# Mutations at the interface of a nanobody and a MarR family regulator

The starting design was a 118-residue nanobody (VHH) modelled against a DNA-binding MarR family transcriptional regulator from Alphaproteobacteria. All structures and binding outcomes below were computed, not measured.

Target sequence: MAARKISALYDAALAPVGISVAQFAVLRTIEHRQPISLTDLAGRLDLDRSTMGRNVRVIEKIGLVATTKGDDQREAAVSLTDKGAALLARAIPLWESCQKDIESRLGPDRVAMIGELLPLL

Starting nanobody: QVQLVESGGGLVQAGGSLRLSCAASGSISSINYMGWYRQAPGKERELVAAIFLGTGYTYYADSVKGRFTISRDNAKNTVYLQMNSLKPEDTAVYYCAARLYGSTGYYWGQGTQVTVSS

Backbone model:
Amino acid sequence: MAARKISALYDAALAPVGISVAQFAVLRTIEHRQPISLTDLAGRLDLDRSTMGRNVRVIEKIGLVATTKGDDQREAAVSLTDKGAALLARAIPLWESCQKDIESRLGPDRVAMIGELLPLL
Amino acid sequence: QVQLVESGGGLVQAGGSLRLSCAASGSISSINYMGWYRQAPGKERELVAAIFLGTGYTYYADSVKGRFTISRDNAKNTVYLQMNSLKPEDTAVYYCAARLYGSTGYYWGQGTQVTVSS
């Protein structure tokens, strides 16, 4: 219940850039780890491979990521596009402002506990 | 089709500086991403800094923010990594990578060793 209410606050804060907090978490993980396989991405976000594949396809369809499919590498890997990097640059301060607002309401100890849950949403 | 050659690595004392270069050659007209990665023994390769050439957006890992700067010389198709205030934990093989617009893969250099002594 609290995690759903917190996710709604982040989703509202991210509305100007048109992504959910779940999509933001995916994009941030790709930013840090690109090129990253779907298997590794799923593991880092604690999702099964098929769910991660569907999430990535949605983000790819709107142009924020690209899948590198070199047959010589034998694995699909995900990277940010220029559009995805530009969107993240706009999204990060919105997310951070929301984070600070939540910290001021709950105190740092409660936010630390919730922060451990956000990559899972 | 694209070749990347890193240079500028070496041994340096903590607090020192190095400048890495990555020269691109071959079919380079469509490079739209270049990045520096590093790998220490027994560790995963990690992205250190990157530049998205279409937007000019730069990325830095938290561990190097404020100390490392990525830049590009468009005339020479060369990307640099200026590494200041080096720490022993920066010791690694540093790899340059590039991605072409419309390409499905990354091109990698062979790496250059950076060793930071205490």

Residues are numbered sequentially along each chain, not by an antibody scheme. The nanobody's CDR2 lay against a largely helical surface: F52 packed on target L80 and A85, T55 on D82, Y57 on A85 and A89, and Y59 on E31 and H32. Y57 and Y59 also hydrogen-bonded to target E31 and H32, respectively.

CDR3 met the target's strands, where R99 hydrogen-bonded to the backbone of target L80, T104 rested on T68, and Y106 engaged S79 and the loop residue P35. In the framework, Y37 packed on target P35 and bonded to the Q34 backbone, while E44 formed salt bridges with target R33 and R44.

All mutations were in the nanobody. Each candidate was built from and compared with the best design so far, called the template.

## 1. Y106F

In CDR3, Y106 packed on target P35 and S79 and hydrogen-bonded to S79. With its change to phenylalanine, predicted binding suffered greatly. The candidate had no reliable pose and was discarded. Phenylalanine keeps the ring but lacks the hydroxyl, which suggests that the polar tip mattered here.

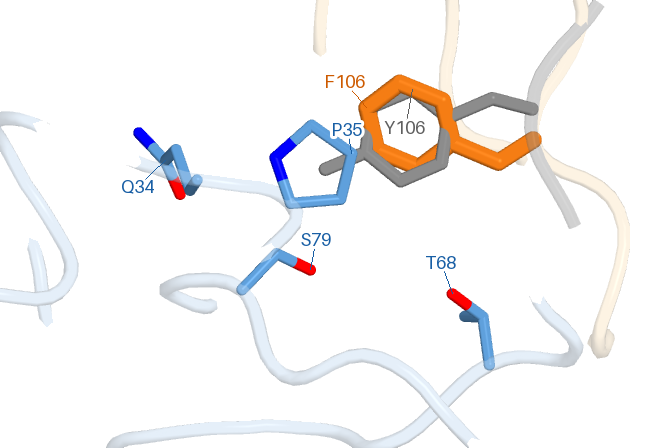
Y106F near target Q34, P35, T68 and S79, with the old side chain in gray, the new one in orange and target residues in blue. In every panel, a dashed line is a polar contact in that particular model; the text goes by what most predictions agree on, which may be fewer bonds.

## 2. T104N

T104, also in CDR3, lay against the target strand residue T68. Owing to the asparagine substitution, the modelled complex weakened sharply. No dependable placement emerged, and the starting design remained the template. Asparagine trades threonine's methyl and hydroxyl for an amide, but the single original contact did not explain so large a loss.

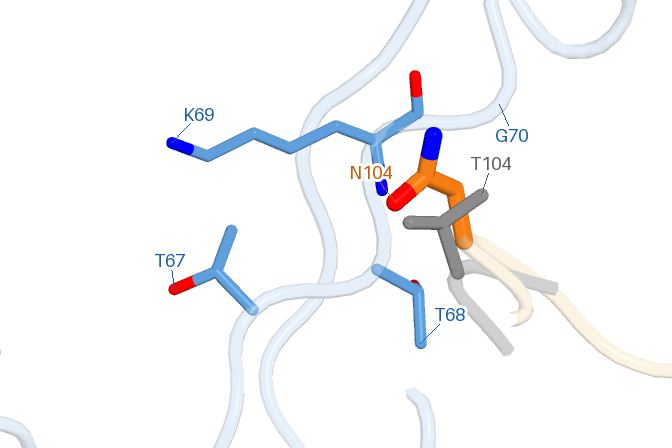
T104N, overlaid on the earlier pose, beside target T67 through G70.

## 3. T55V and Y101D

T55 in CDR2 packed on target D82, whereas Y101 in CDR3 had no consistent target contact. Binding with T55V and Y101D was predicted to be better than the template's, and both were carried forward.

V55 still packed on D82, and D101 likewise made no steady contact. Valine keeps threonine's branched shape while replacing its hydroxyl with a methyl, and aspartate may have affected CDR3 indirectly. The contacts did not account for the gain, and neither mutation could be credited alone.

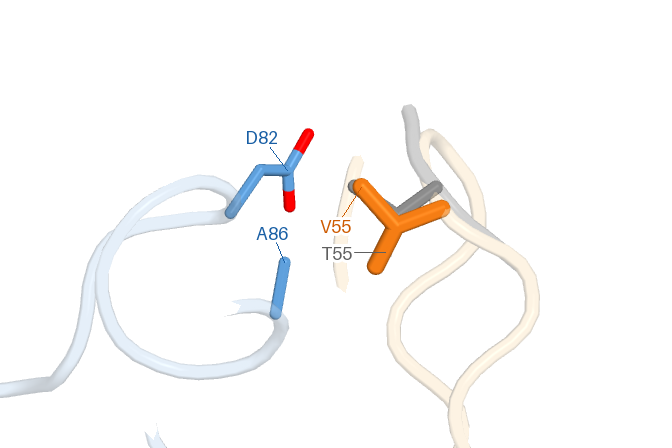
T55V beside target D82 and A86.

## 4. Y106K

In the new template, Y106 still rested on target P35 and hydrogen-bonded to S79. With lysine there, the nanobody was expected to bind far less avidly. The model gave no trustworthy pose, and tyrosine was kept. Lysine can donate hydrogen bonds, but its flexible, charged chain was probably a poor substitute for a flat ring against proline.

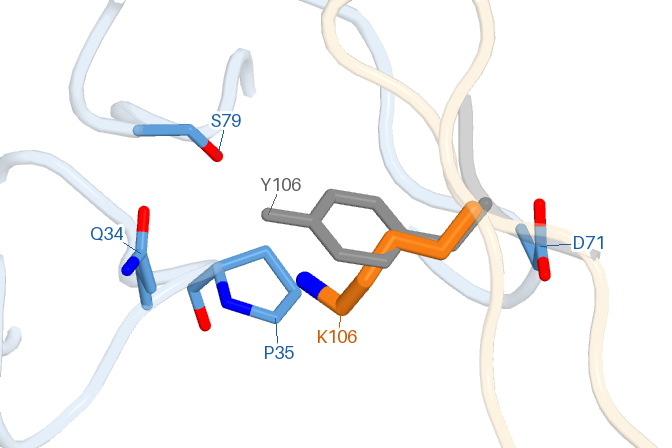
Y106K, overlaid on the earlier pose, near target Q34, P35, D71 and S79.

## 5. Y33F and F52G

Y33 in CDR1 only grazed target Q34, while F52 in CDR2 packed on target L80 and A85. Together, Y33F and F52G severely impaired predicted binding. The candidate could not be placed with confidence and was dropped. Glycine removes the whole ring from a hydrophobic patch, a plausible cause, although the lost Y33 hydroxyl may also have contributed.

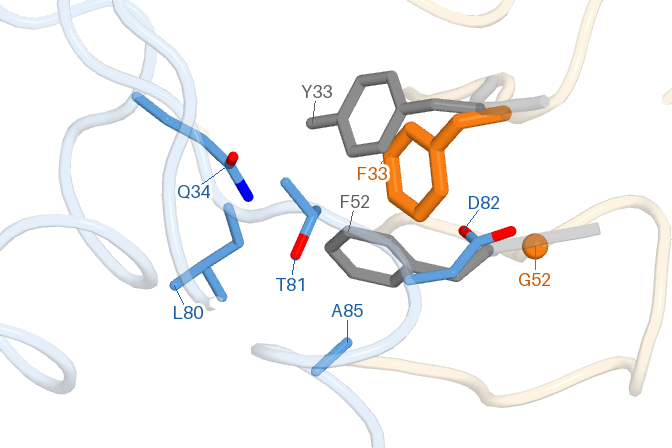
F52G and Y33F, overlaid on the earlier pose, near target Q34, L80, T81, D82 and A85.

## 6. T104D

T104 now made only marginal contact with target T68 and K69. Once aspartate was introduced, the predicted interaction persisted essentially unaltered, and the template was retained.

D104 merely brushed K69, with no salt bridge despite the opposite charges. The contacts did not reveal why aspartate was tolerated when the similarly sized asparagine, tested on the starting design, had not been.

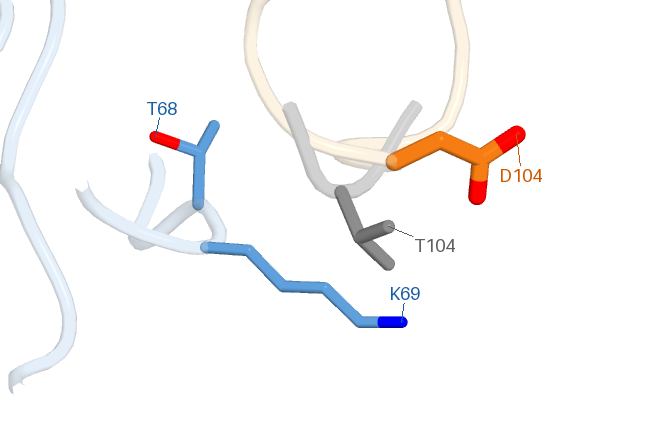
T104D beside target T68 and K69.

## 7. R99I

R99 in CDR3 hydrogen-bonded to the backbone of target L80. Predicted binding was largely unaffected by its replacement with isoleucine, which was not adopted.

I99 gave up that bond and packed on target Q34, P35 and S79. Nanobody L47 gained contact with target H32, and Y106 with K69 and G70. However, Y37 lost its packing on target P35, and Y106 its bond to S79. The new packing appeared to offset these losses.

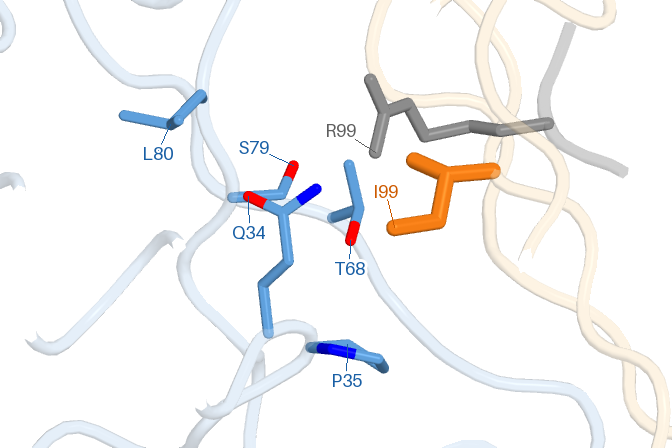
R99I near target Q34, P35, T68, S79 and L80.

## 8. G54E and Y106N

G54 in CDR2 was at the edge of contact with target D82, and Y106 engaged target P35 and S79. Owing to G54E and Y106N, the computed complex weakened greatly. It had no credible pose, and both were discarded. Glutamate may have been repelled by D82, and asparagine lacks tyrosine's ring and reach, but this candidate could not separate the effects.

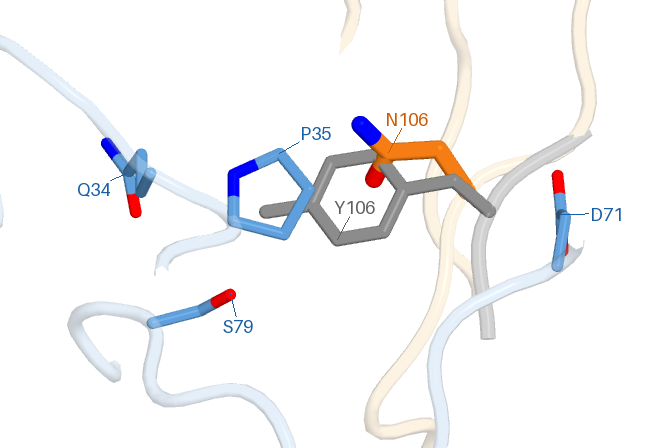
Y106N, overlaid on the earlier pose, near target Q34, P35, D71 and S79.

## 9. R99M

Methionine replaced R99, the hydrogen-bond donor to the target's L80 backbone. Predicted binding was far worse than the template's. No firm pose was found, and arginine stayed. Isoleucine had also removed that bond without a net penalty, so the unbranched, flexible methionine perhaps failed to supply the same compensating packing.

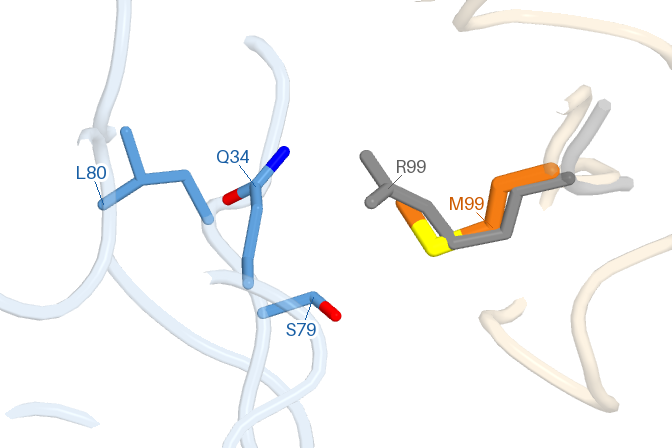
R99M near target Q34, S79 and L80.

## 10. V55L

V55 packed on D82 in a target helix. With leucine in its place, the nanobody was expected to bind less avidly, so valine was kept. L55 packed on target A86 instead, one helical turn along. Its extra length probably suited the site beside D82 less well than the compact shape shared by valine and threonine.

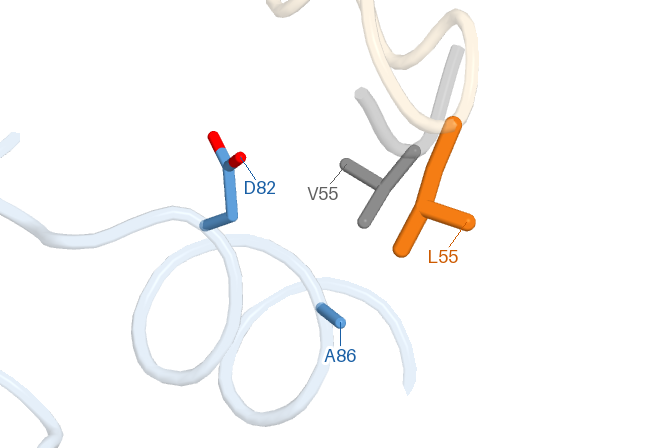
V55L beside target D82 and A86.

## 11. Y33D and Y57E

Y33 lightly touched target Q34, while Y57 in CDR2 hydrogen-bonded to target E31 and packed on A85 and A89. The combination of Y33D and Y57E heavily impaired predicted binding. The candidate lacked a reliable pose and was set aside. Glutamate at 57 would remove the ring from two alanines and bring like charge near E31. That was a reasonable explanation, but Y33D could have shared responsibility.

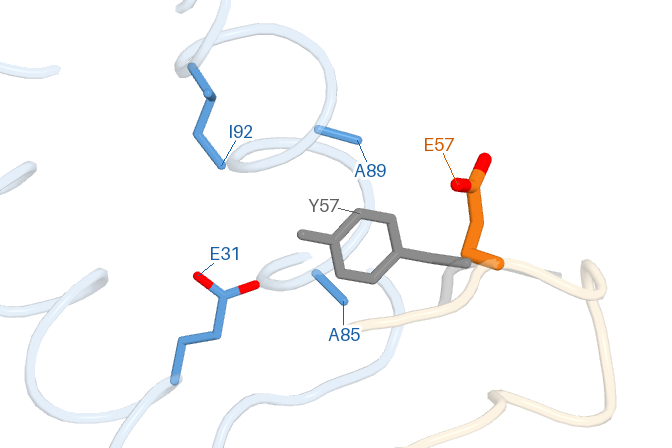
Y57E, overlaid on the earlier pose, near target E31, A85, A89 and I92.

## 12. Y106N

This candidate changed only Y106, the partner of target P35 and S79. Once asparagine was introduced, the predicted interaction weakened sharply, and the template stood.

The pose shifted: N106 scarcely reached P35 and made no bond to S79, and nanobody Y37 also lost its packing on P35. The tyrosine therefore seemed to help position the wider interface. Y106N alone was enough for a loss like that of candidate 8, leaving the effect of G54E unknown.

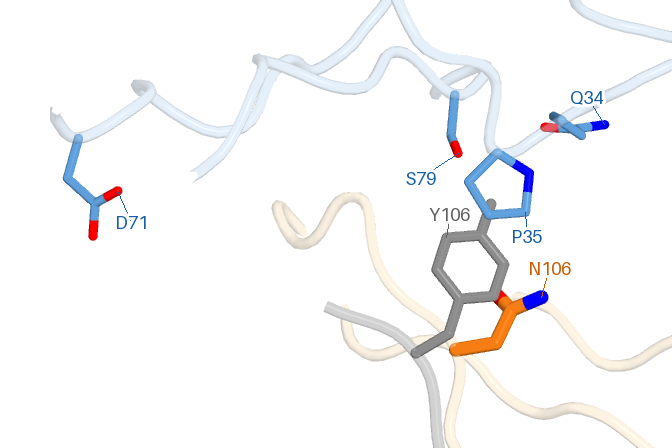
Y106N near target Q34, P35, D71 and S79.

## 13. Y106I

Isoleucine was placed at 106, where tyrosine packed on target P35 and bonded to S79. Predicted binding suffered greatly. The nanobody had no well-defined placement, and the mutation was rejected. Isoleucine offers hydrophobic bulk but neither a ring nor a hydroxyl, and the four substitutions together suggested that this site needed both.

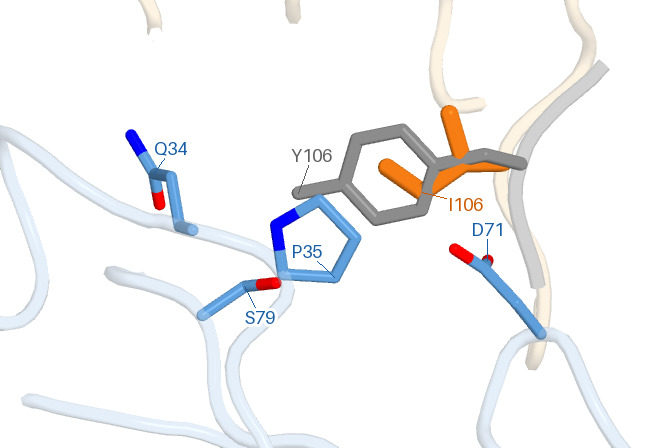
Y106I near target Q34, P35, D71 and S79.

## 14. N32S and T104P

N32 in CDR1 grazed target D82, and T104 grazed target T68 and K69. Owing to N32S and T104P, the modelled complex weakened severely. No convincing pose remained, and neither mutation was kept. Proline restricts the backbone and removes its amide hydrogen, which could have disturbed CDR3 beside the target strand, although this pair did not isolate that effect.

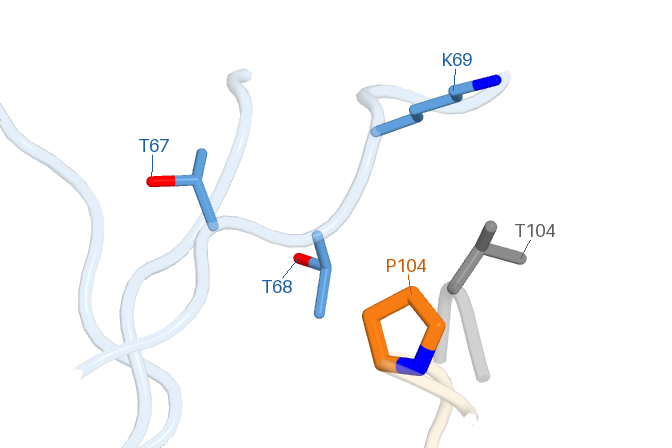
T104P beside target T67, T68 and K69.

## 15. Y33F and S103T

Y33 made slight contact with target Q34, as did S103 in CDR3 with target T68. Binding with Y33F and S103T was predicted to be far worse than the template's. The pose was unresolved, and the pair was discarded.

One mutation removed a hydroxyl and the other added a methyl, and such light contacts did not explain the result. Y33F had now appeared in two unfavorable candidates, but never alone.

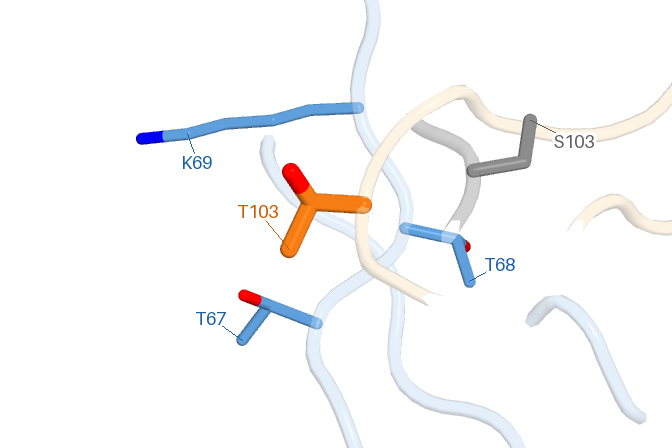
S103T beside target T67, T68 and K69.

## 16. F52W

F52 lay on the hydrophobic side chains of target L80 and A85. With tryptophan there, the nanobody was expected to bind more avidly, and this candidate became the template.

W52 kept both contacts, added packing on target Q34 and hydrogen-bonded to the L80 backbone. Nanobody Y33 and Y106 also gained hydrogen bonds to Q34. The indole probably suited this site because it combines a broader ring surface with an NH donor that phenylalanine lacks.

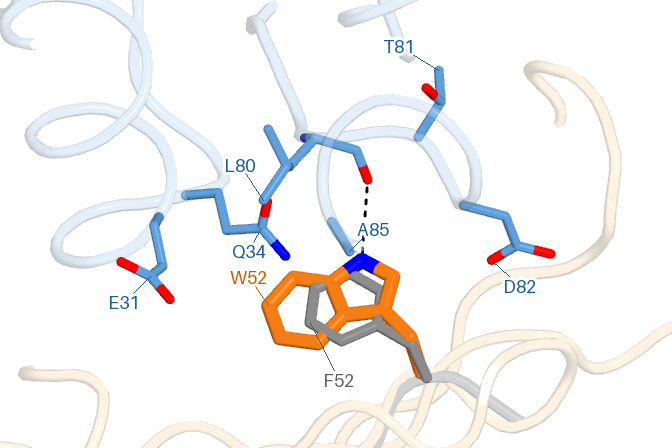
F52W near target E31, Q34, L80, T81, D82 and A85.

## 17. Y59F

Y59 in CDR2 packed on the target helix residues E31 and H32 and hydrogen-bonded to H32. Changing it to phenylalanine improved predicted binding, and Y59F was carried forward.

F59 kept the packing without the hydrogen bond, and the bond from nanobody Y106 to target Q34 also disappeared. The contacts alone did not explain the gain. Possibly the hydroxyl's bond had not repaid the cost of removing it from water.

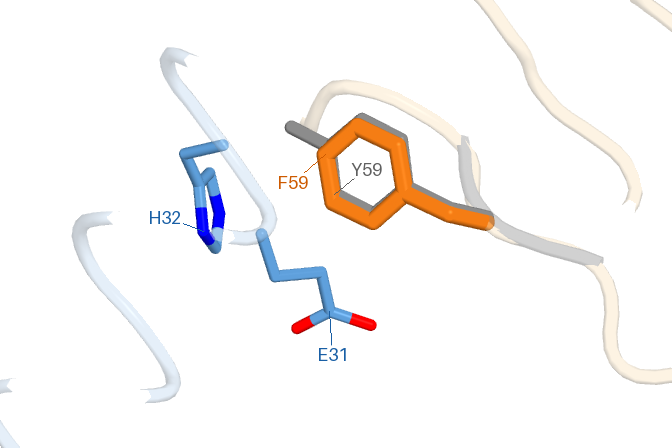
Y59F beside target E31 and H32.

## 18. N32S

N32 still had only a glancing contact with target D82. Once serine was introduced, the predicted interaction remained about the same, and the template was unchanged. S32 touched D82 just as lightly, consistent with a peripheral position. This pointed to T104P as the likelier cause of the loss in candidate 14, although the templates differed.

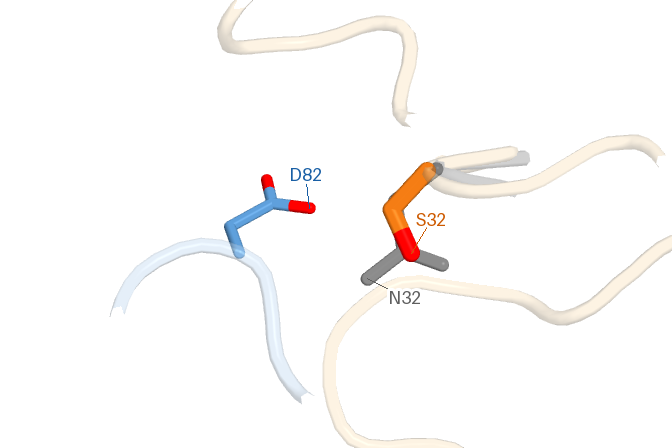
N32S beside target D82.

## 19. Y57F and T104E

Y57 hydrogen-bonded to target E31 and packed on E31, A85 and A89, while T104 now formed a backbone-to-backbone hydrogen bond with target K69. With Y57F and T104E, predicted binding suffered greatly. No secure pose was obtained, and both were rejected.

Phenylalanine lacks the hydroxyl that bonded to E31, and the longer glutamate may have disturbed the pairing with K69. Either or both could have been responsible.

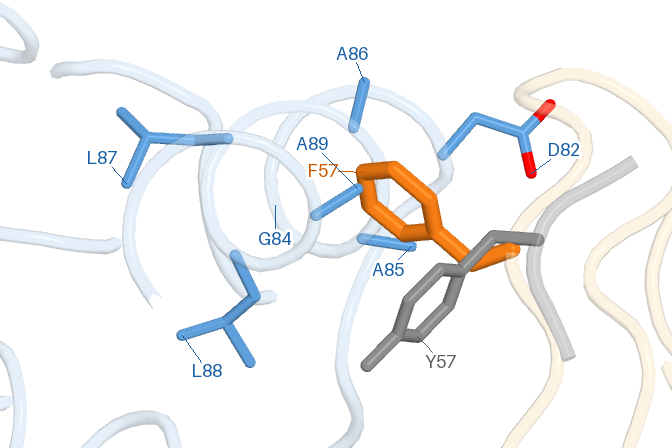
Y57F, overlaid on the earlier pose, near target D82 and G84 through A89.

## The final design and the target's preferences

Candidate 17 was the best design overall, carrying F52W, T55V, Y59F and Y101D. Its interface was modelled with confidence, and its predicted binding was far better than that of the starting design.

Final nanobody: QVQLVESGGGLVQAGGSLRLSCAASGSISSINYMGWYRQAPGKERELVAAIWLGVGYTFYADSVKGRFTISRDNAKNTVYLQMNSLKPEDTAVYYCAARLDGSTGYYWGQGTQVTVSS

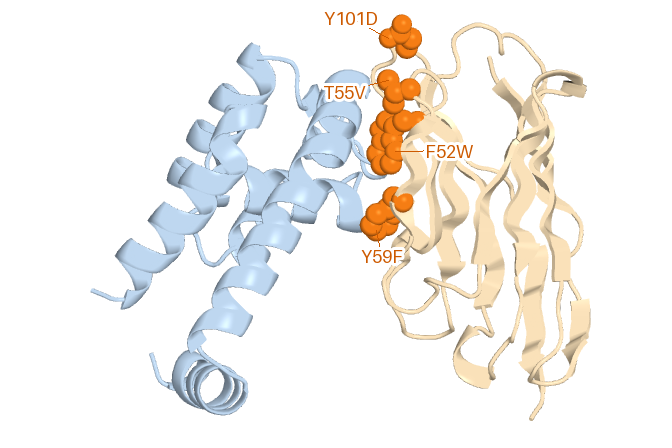
The final complex, with the target in pale blue, the nanobody in pale orange and side chains that differ from the start as orange spheres.

Against the target's helical surface, the predictions favored three aromatic residues in CDR2. Position 52 did best with tryptophan, which covered target Q34, L80 and A85 and bonded to the L80 backbone. Position 59 preferred phenylalanine against target E31 and H32. Position 57 retained tyrosine, spanning target E31, A85 and A89, although its replacements were only tested in pairs. Nearby, position 55 favored compact valine over leucine beside target D82.

Around the target's Q34–P35 loop, the clearest preference was for nanobody Y106, with its ring on P35 and a hydrogen bond to S79. Y33 and Y37 added hydrogen bonds to target Q34. Position 99 accepted either arginine bonding to the target's L80 backbone or isoleucine packing nearby. Position 104 paired with the target's K69 backbone as threonine and had earlier tolerated aspartate. Framework E44 and R45, never varied, formed salt bridges with target R44 and D71, respectively.

The predictions argued against phenylalanine, lysine, asparagine or isoleucine at 106, methionine at 99, asparagine at 104 and leucine at 55. With less certainty, because the mutations came in pairs, they also disfavored glycine at 52, proline or glutamate at 104, and replacing the tyrosine at 33 or 57.